Designing a minibinder against pyridoxine 5'-phosphate synthase

This site asks a binder to cover greasy side chains while accommodating the charged and polar groups that lie among them. Leucines and isoleucines share a largely helical surface with arginines, glutamines and a threonine, and any polar group that loses its water needs another partner. The target is pyridoxine 5'-phosphate synthase from Desulfobacterales, possibly a single domain of it.

Target sequence: MAALTVLVDHVAALRETMQSPTPDPVAAALLSETAGADGVGAYLREDFRPVRERDVRLLRQTIHSRLVLYMASTSEMVGIALDIKPARVVLMPALRDNNIADFRFDTVSESKTIFETIDTLQSSGISVGVSITPDPDQVKIVHQMRANWVHVDAAKLRTATSAAMQTQELHKVTDTIKMAHRLRLHVAVGHGLDYRLIKLFAGLREIDEFSIGQSLIARAILVGMDQAVRDMVALIREI

Starting binder, 74 residues: MNFFAMAAEIVRENFDSDYSFDDKEKFVNALLEALAALAEEMYKDGPSLSDEEKAERLEKYLAEQGYKNVTIEL

The two are predicted to dock like this:
């Protein structure tokens, strides 16, 4: 049965927009754990917004489950991660925005830097995942970099405008998940998933974890955090 | 301010009981996207926005997503 990691980034964004101490991402994390979440995730951007470094430190000190920290592979972020000691770091593809669609071994400098980041973090007892768009060949590169996890970005399932496009994207995601499983990588799937799209993964036992954020918070506004998390846990149990 | 209470109020004032749960859920997702867009605008410009200015920008973002008759009061 796949685990649920609840992403609290949107709670932090709402706090910052409202210029108020509430809603508190740490409080949302504790409520999520009580309702059955197996972990909590947050993206600490290089500009420290909307999630602040203080939020991540408080999460690490307060939650009882796994903390999954999403971050860039910079020396500053590595230093923060080594100090906080989350259960996992997920390296985000900030390099994609510069005509490099991912951080593969395609360039010697980039590959060496990412490999060294992974080695440093994993040698200190922090598991490392790499976030990729669906592509089985990219999984082979993540494996070659010796990461423990691959995080498959499912955003294109949400934005698909036809059943044919959705089916095509699901095939790419499925092939990517199965390649990762064959290479004995742990598999997480996230980004853009909701209470309907999660059902598309029925029968895919290769998935270790789902990461759900905005859609869970949206439902929580209507039915409360406890019910929103319990509903998602129930859906995942059916997979 | 409690955001969950504010968002629930916005839903209550613009969507009556005749709207389906799915329609309300779609609207709340659009509202969260509008709030995220506003947060990024506020970070770039730096100046504090009044509640009225925030509401006007939220209404604009929501209209861009097809919600043209929504009134936001913060």
């Amino acid at each position: 049965m796949a685990a649920l990691t609840v992403l609290v980034d949107h709670v932090a964004a709402l706090r910052e927009t409202m210029q108020s101490p509430t809603p508190d991402p740490v409080a949302a994390a504790l409520l999520s754990e009580t309702a059955g979440a197996d972990g909590v995730g947050a993206y600490l951007r290089e500009d420290f917004r909307p999630v602040r470094e203080r939020d991540v430190r408080l999460l690490r000190q307060t939650i009882h489950s796994r903390l999954v920290l999403y971050m860039a592979s910079t020396s500053e972020m590595v230093g923060i991660a080594l100090d906080i000691k989350p259960a996992r770091v997920v390296l985000m593809p900030a390099l994609r925005d510069n005509n490099i669609a991912d951080f593969r071994f395609d360039t010697v400098s980039e590959s060496k830097t990412i490999f060294e980041t992974i080695d440093t973090l994993q040698s200190s007892g922090i598991s490392v995942g790499v976030s990729i768009t669906p592509d089985p060949d990219q999984v082979k590169i993540v494996h070659q970099m010796r990461a423990n996890w691959v995080h498959v970005d499912a955003a294109k399932l949400r934005t698909a405008t036809s059943a044919a496009m959705q089916t095509q994207e699901l095939h790419k995601v499925t092939d990517t998940i199965k390649m990762a499983h064959r290479l004995r990588l742990h598999v997480a799937v996230g980004h853009g998933l909701d209470y309907r799209l999660i059902k598309l993964f029925a029968g895919l036992r290769e998935i270790d974890e789902f990461s759900i954020g905005q859609s869970l918070i949206a439902r929580a506004i209507l039915v409360g955090m406890d019910q929103a998390v319990r509903d998602m846990v129930a859906l995942i149990r059916e997979i | 301010m409690n955001f969950f209470a504010m968002a629930a109020e916005i839903v209550r004032e613009n969507f009556d009981s005749d709207y389906s749960f799915d329609d309300k859920e779609k609207f709340v997702n659009a509202l969260l996207e509008a709030l995220a867009a506003l947060a990024e605008e506020m970070y770039k410009d730096g100046p504090s926005l009044s509640d009225e200015e925030k509401a006007e920008r939220l209404e604009k973002y929501l209209a861009e997503q097809g919600y043209k008759n929504v009134t936001i009061e913060l």

All structures and outcomes here are computed, so a model's view of the interface, rather than any laboratory measurement, decides how each candidate fares. The binder meets the target mainly through its first two helices. Each candidate is made from the running best, initially the starting binder, and compared with it.

Candidate 1. The mutation is N29→S, in helix 2, where the asparagine hydrogen-bonds to target Q214. The candidate comes out behind in the prediction and is dropped. Serine still has a hydrogen bond to Q214, but through backbone. The shorter side chain probably cannot reproduce the amide's interaction.

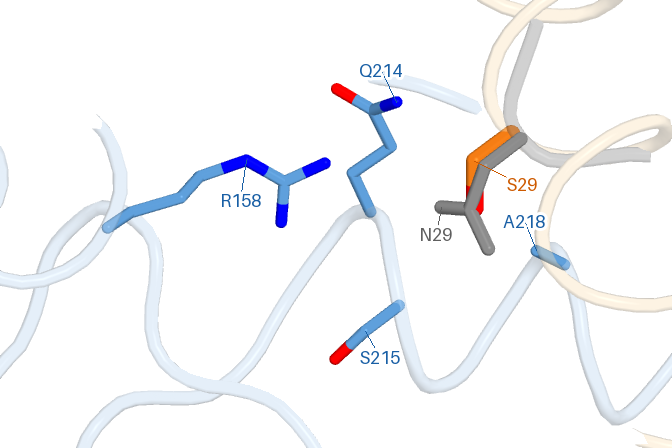
N29→S near target R158, Q214, S215 and A218, with the old side chain in gray, the new one in orange and target residues in blue. Each close-up shows one of several predicted models, with close polar atoms joined by dashes; the description keeps to bonds found in a majority of the models.

Candidate 2. N29→E is paired with E33→Q. Both original helix 2 residues hydrogen-bond to target Q214, and E33 also forms a salt bridge with target R158. In the prediction this pair falls behind. E29 takes over the bridge to R158 but sits near the like charge of target D194, while Q33 only grazes Q214. Moving the acid one turn along the helix may add repulsion and weaken the hydrogen bonding, though the two mutations cannot be judged separately.

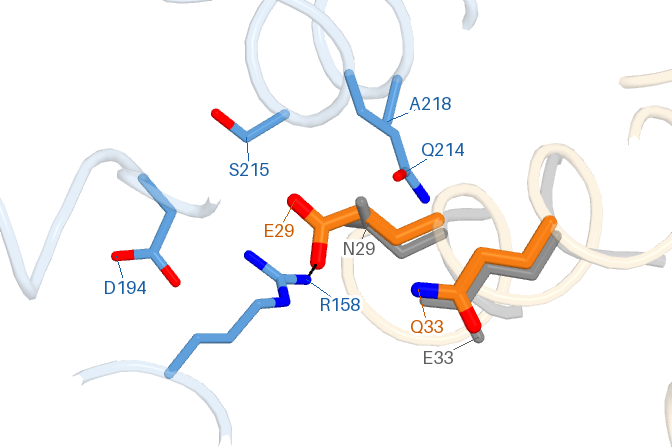
N29→E and E33→Q with target R158, D194, Q214, S215 and A218.

Candidate 3. L38→V shortens a helix 2 side chain that rests against target T17. The prediction puts it about level with the running best, so leucine stays. Valine also reaches T17, and binder A39 gains a backbone hydrogen bond to that residue. Either aliphatic side chain seems sufficient for this contact.

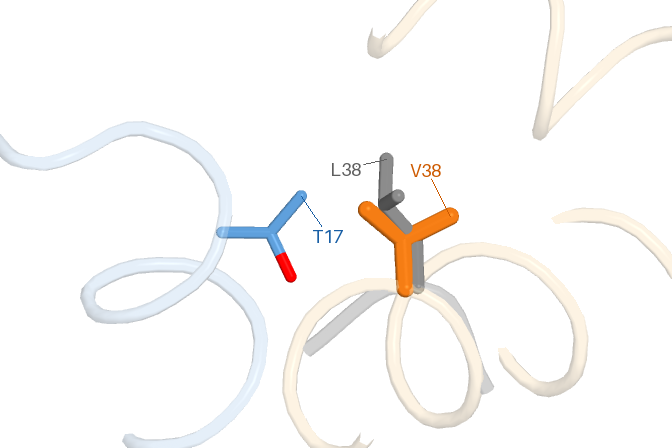
L38→V beside target T17.

Candidate 4. E25→Y and N29→M replace two polar residues of helix 2, the first bridging to target R219 and the second bonded to target Q214. Together they come out behind in the prediction. Y25 lies along target S215, A218, R219 and L222 and hydrogen-bonds to the S215 backbone, while M29 touches Q214, S215 and A218. However, the salt bridge is gone, as is the hydrogen bond from binder E33 to Q214. The added packing apparently does not repay those polar losses.

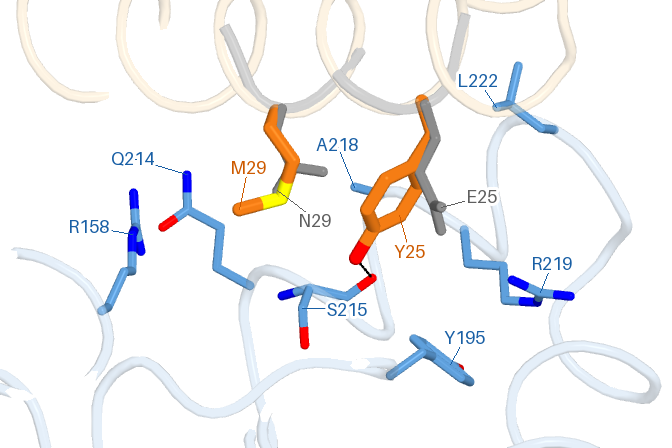
E25→Y and N29→M among target residues including Q214, S215, A218, R219 and L222.

Candidate 5. K54→G removes a helix 3 side chain that hydrogen-bonds to target Q19. The result trails the running best in the prediction. Glycine has no lasting contact with the target. The lost bond is a likely cause, and glycine's flexibility may also unsettle the helix.

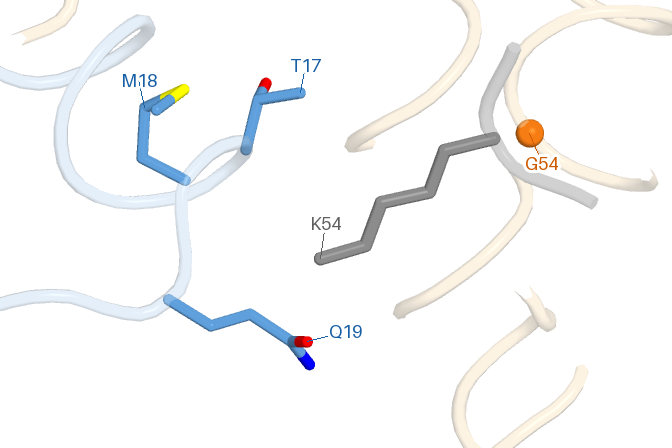
K54→G near target T17, M18 and Q19.

Candidate 6. A7→E comes with K24→R. The alanine, in helix 1, sits against target I221, and the lysine, in helix 2, only brushes target L222. This candidate comes out far behind in the prediction. The model cannot place it reliably on the target, so there are no new contacts to read. A carboxylate pressed against isoleucine is the more obvious suspect, since K24→R keeps its charge, but neither mutation is tested alone.

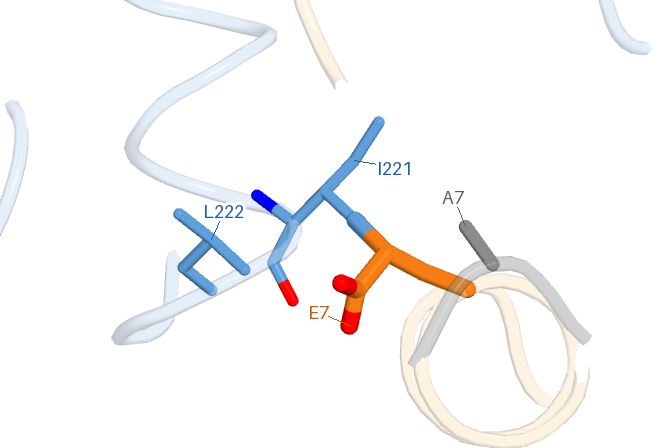
A7→E with target I221 and L222.

Candidate 7. L32→K alters a helix 2 leucine nestled among target L14, Q214, I217, A218 and I221. The prediction leaves it far behind, with no dependable binding arrangement. Lysine would bring a charge into a mostly nonpolar pocket with no acid among those residues to pair with, which plausibly explains the size of the loss.

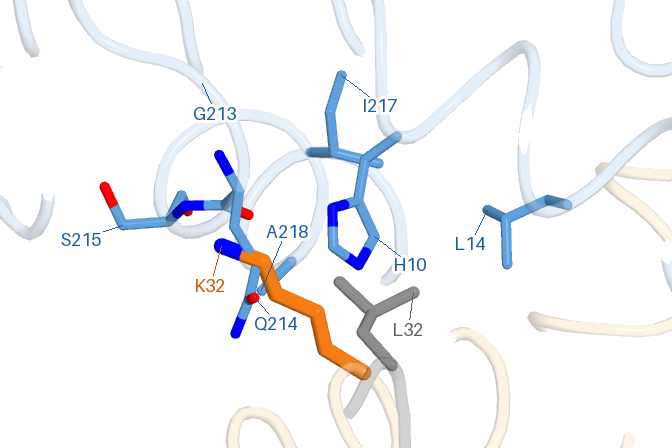
L32→K laid onto the earlier design's pose, with target residues including L14, Q214, I217, A218 and I221.

Candidate 8. F21→Y is combined with K54→R. The helix 2 phenylalanine lies against target R219, L222 and V223, and the lysine bonds to target Q19. The combination comes out behind in the prediction. Y21 keeps L222 and V223 but loses R219, while R54 retains the Q19 bond and adds one to the backbone of target T17. Binder E40 also ends up near the like charge of target D47. With gains and losses mixed, this candidate alone cannot assign the cost.

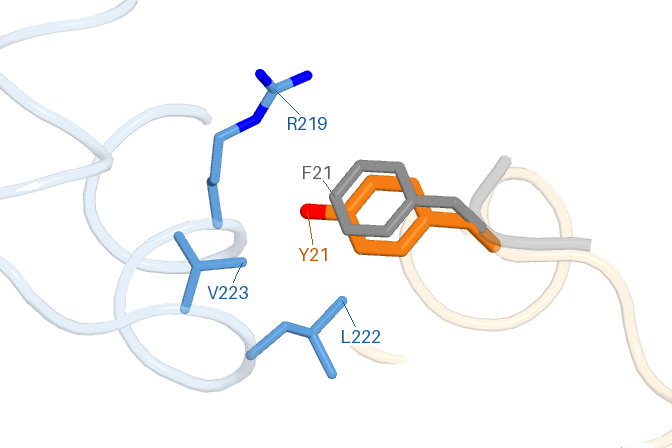
F21→Y with target R219, L222 and V223.

Candidate 9. F21→Y is now made by itself, adding a hydroxyl to the ring that meets target R219, L222 and V223. It lands far behind in the prediction, and the model settles on no trustworthy complex. The hydroxyl may be hard to accommodate against this nonpolar patch. The milder loss in candidate 8 suggests that R54 partly compensates there, although K54→R is never tried on its own.

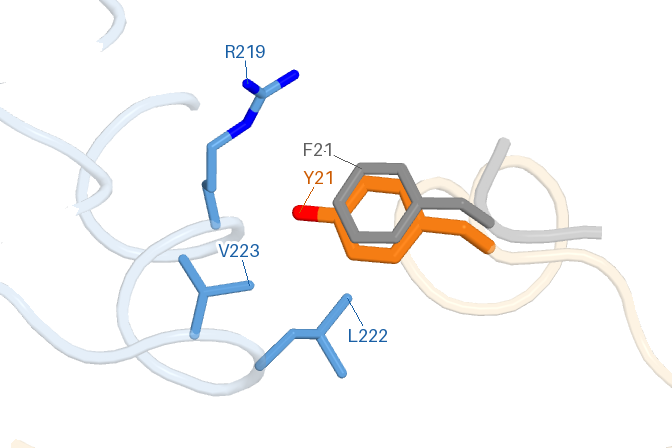
F21→Y as a single mutation, beside target R219, L222 and V223.

Candidate 10. V11→F enlarges a helix 1 residue that touches target L222. Behind in the prediction, it too is set aside. The phenylalanine finds no consistent contact, and binder F4 and A7 lose their contacts with target A220 and I221, respectively. The ring is probably too bulky here and shifts helix 1 away from the surface.

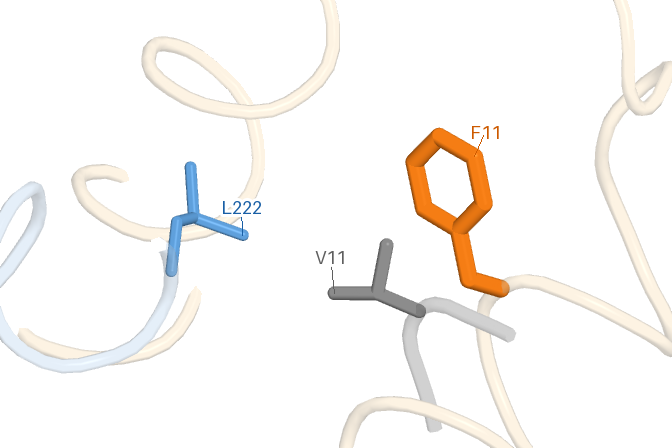
F11 in place of valine (V11→F), near target L222.

Candidate 11. L35→F is made with S48→T. The helix 2 leucine contacts target L14 and T17 and has a backbone hydrogen bond to T17, whereas the serine, in a loop, has no regular target partner. The pair comes out ahead in the prediction and becomes the running best. F35 keeps the leucine's contacts, and T48 just reaches target Q19. The ring may fill the space more fully, but the contacts change too little to explain the gain or credit either mutation.

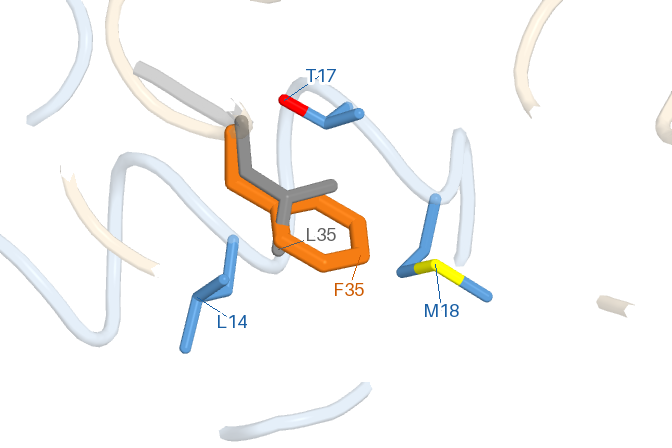
L35→F with target L14, T17 and M18.

Candidate 12. A7→L lengthens the helix 1 side chain that meets target I221. The prediction places it ahead, and it is carried forward alongside F35 and T48. Leucine holds on to I221 and also reaches target L14, while binder F3 gives up its own contact with I221. A larger aliphatic group likely fills room that alanine leaves between these nonpolar residues.

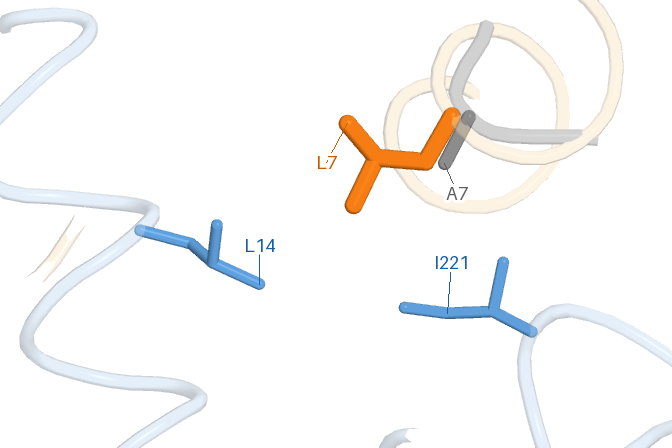
A7→L with target L14 and I221.

Candidate 13. L7→K and F21→L change the residue spanning target L14 and I221 and the ring against target R219, L222 and V223. The candidate comes out far behind in the prediction. K7 has no stable target contact, L21 only skims R219 and L222, and binder V11 loses L222. Adding a charge at one hydrophobic contact while shrinking another probably loosens both, though their shares of the loss are unknown.

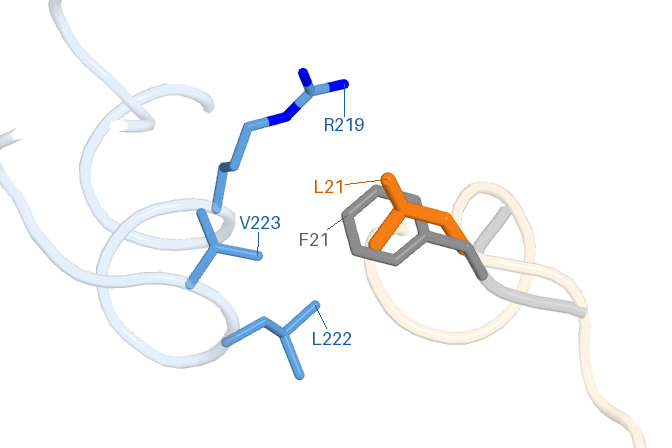
F21→L with target R219, L222 and V223.

Candidate 14. L32→D accompanies Y43→R, both in helix 2. The leucine fills the pocket around target L14, I217 and I221, and the tyrosine leans on target R49. Again the prediction is far behind the running best, and it offers no credible placement for the binder. Aspartate would bury a charge, as lysine would in candidate 7, and R43 could repel R49. Either or both may be responsible.

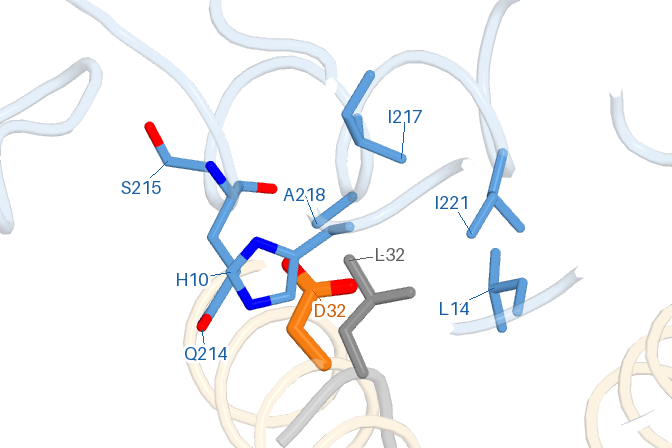
L32→D laid onto the earlier design's pose, with target residues including L14, Q214, I217, A218 and I221.

Candidate 15. L7→R and L32→Y replace two leucines that both touch target L14 and I221, one from each of the first two helices. This pair finishes far behind in the prediction, its position on the target uncertain. Arginine brings charge to a greasy surface, and tyrosine may be too large and polar for the pocket. That reading fits the other variants at both positions, without isolating either mutation.

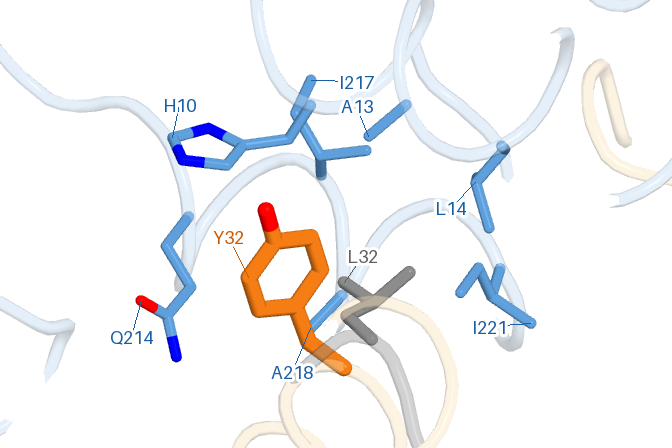
L32→Y among target residues including H10, L14, I217, A218 and I221.

Candidate 16. A36→V and A39→L enlarge two helix 2 alanines. A36 lightly touches target H10 and A13, and A39 lightly touches target A13 and T17. The candidate comes out ahead in the prediction, and both mutations are kept. V36 remains marginal, while L39 settles against target A13, E16 and P50. The new packing makes L39 the likelier contributor, but only the pair is tested.

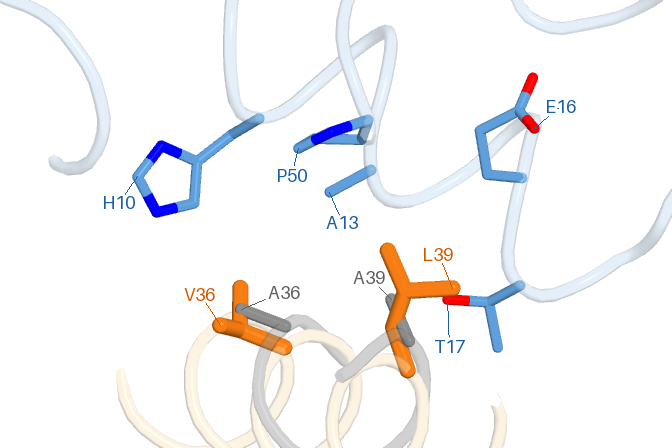
A39→L and A36→V with target H10, A13, E16, T17 and P50.

Candidate 16 is the best design overall, carrying A7→L, L35→F, A36→V, A39→L and S48→T. It comes out far ahead of the starting binder in the prediction, with a confidently modelled interface.

Final binder: MNFFAMLAEIVRENFDSDYSFDDKEKFVNALLEAFVALLEEMYKDGPTLSDEEKAERLEKYLAEQGYKNVTIEL

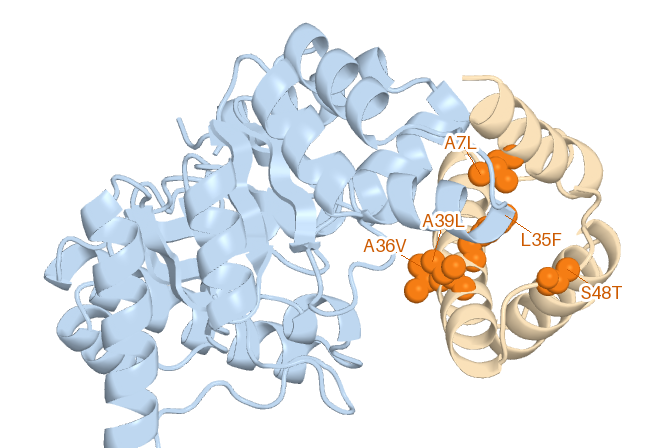
The whole final complex, with the target in pale blue, the binder in pale orange and side chains that differ from the start as orange spheres.

Against this target, the predictions favor a continuous nonpolar face over target L14, I217, A218, I221, L222 and V223. Binder L32 sits at its center, supported by L7 and V28. Position 21 does best as phenylalanine, and position 11 suits valine better than a large ring. Binder F3 and F4 extend the face toward target P23. Along target A13 to M18, the favored design has F35 and L39, each introduced with a second mutation, while position 38 accepts leucine or valine.

Around that face, the predictions favor keeping the polar partners: acids at binder 25 and 33 for target R219 and R158, asparagine at 29 for target Q214, and a long hydrogen-bond donor at 54 for target Q19. Binder E40 also pairs with target R45, though it is never varied. They disfavor charge at binder 7 or 32, tyrosine at 21, and trading the salt bridge and hydrogen bonds around 25 and 29 for more packing. Extra nonpolar bulk appears most useful where an alanine leaves room beside the target.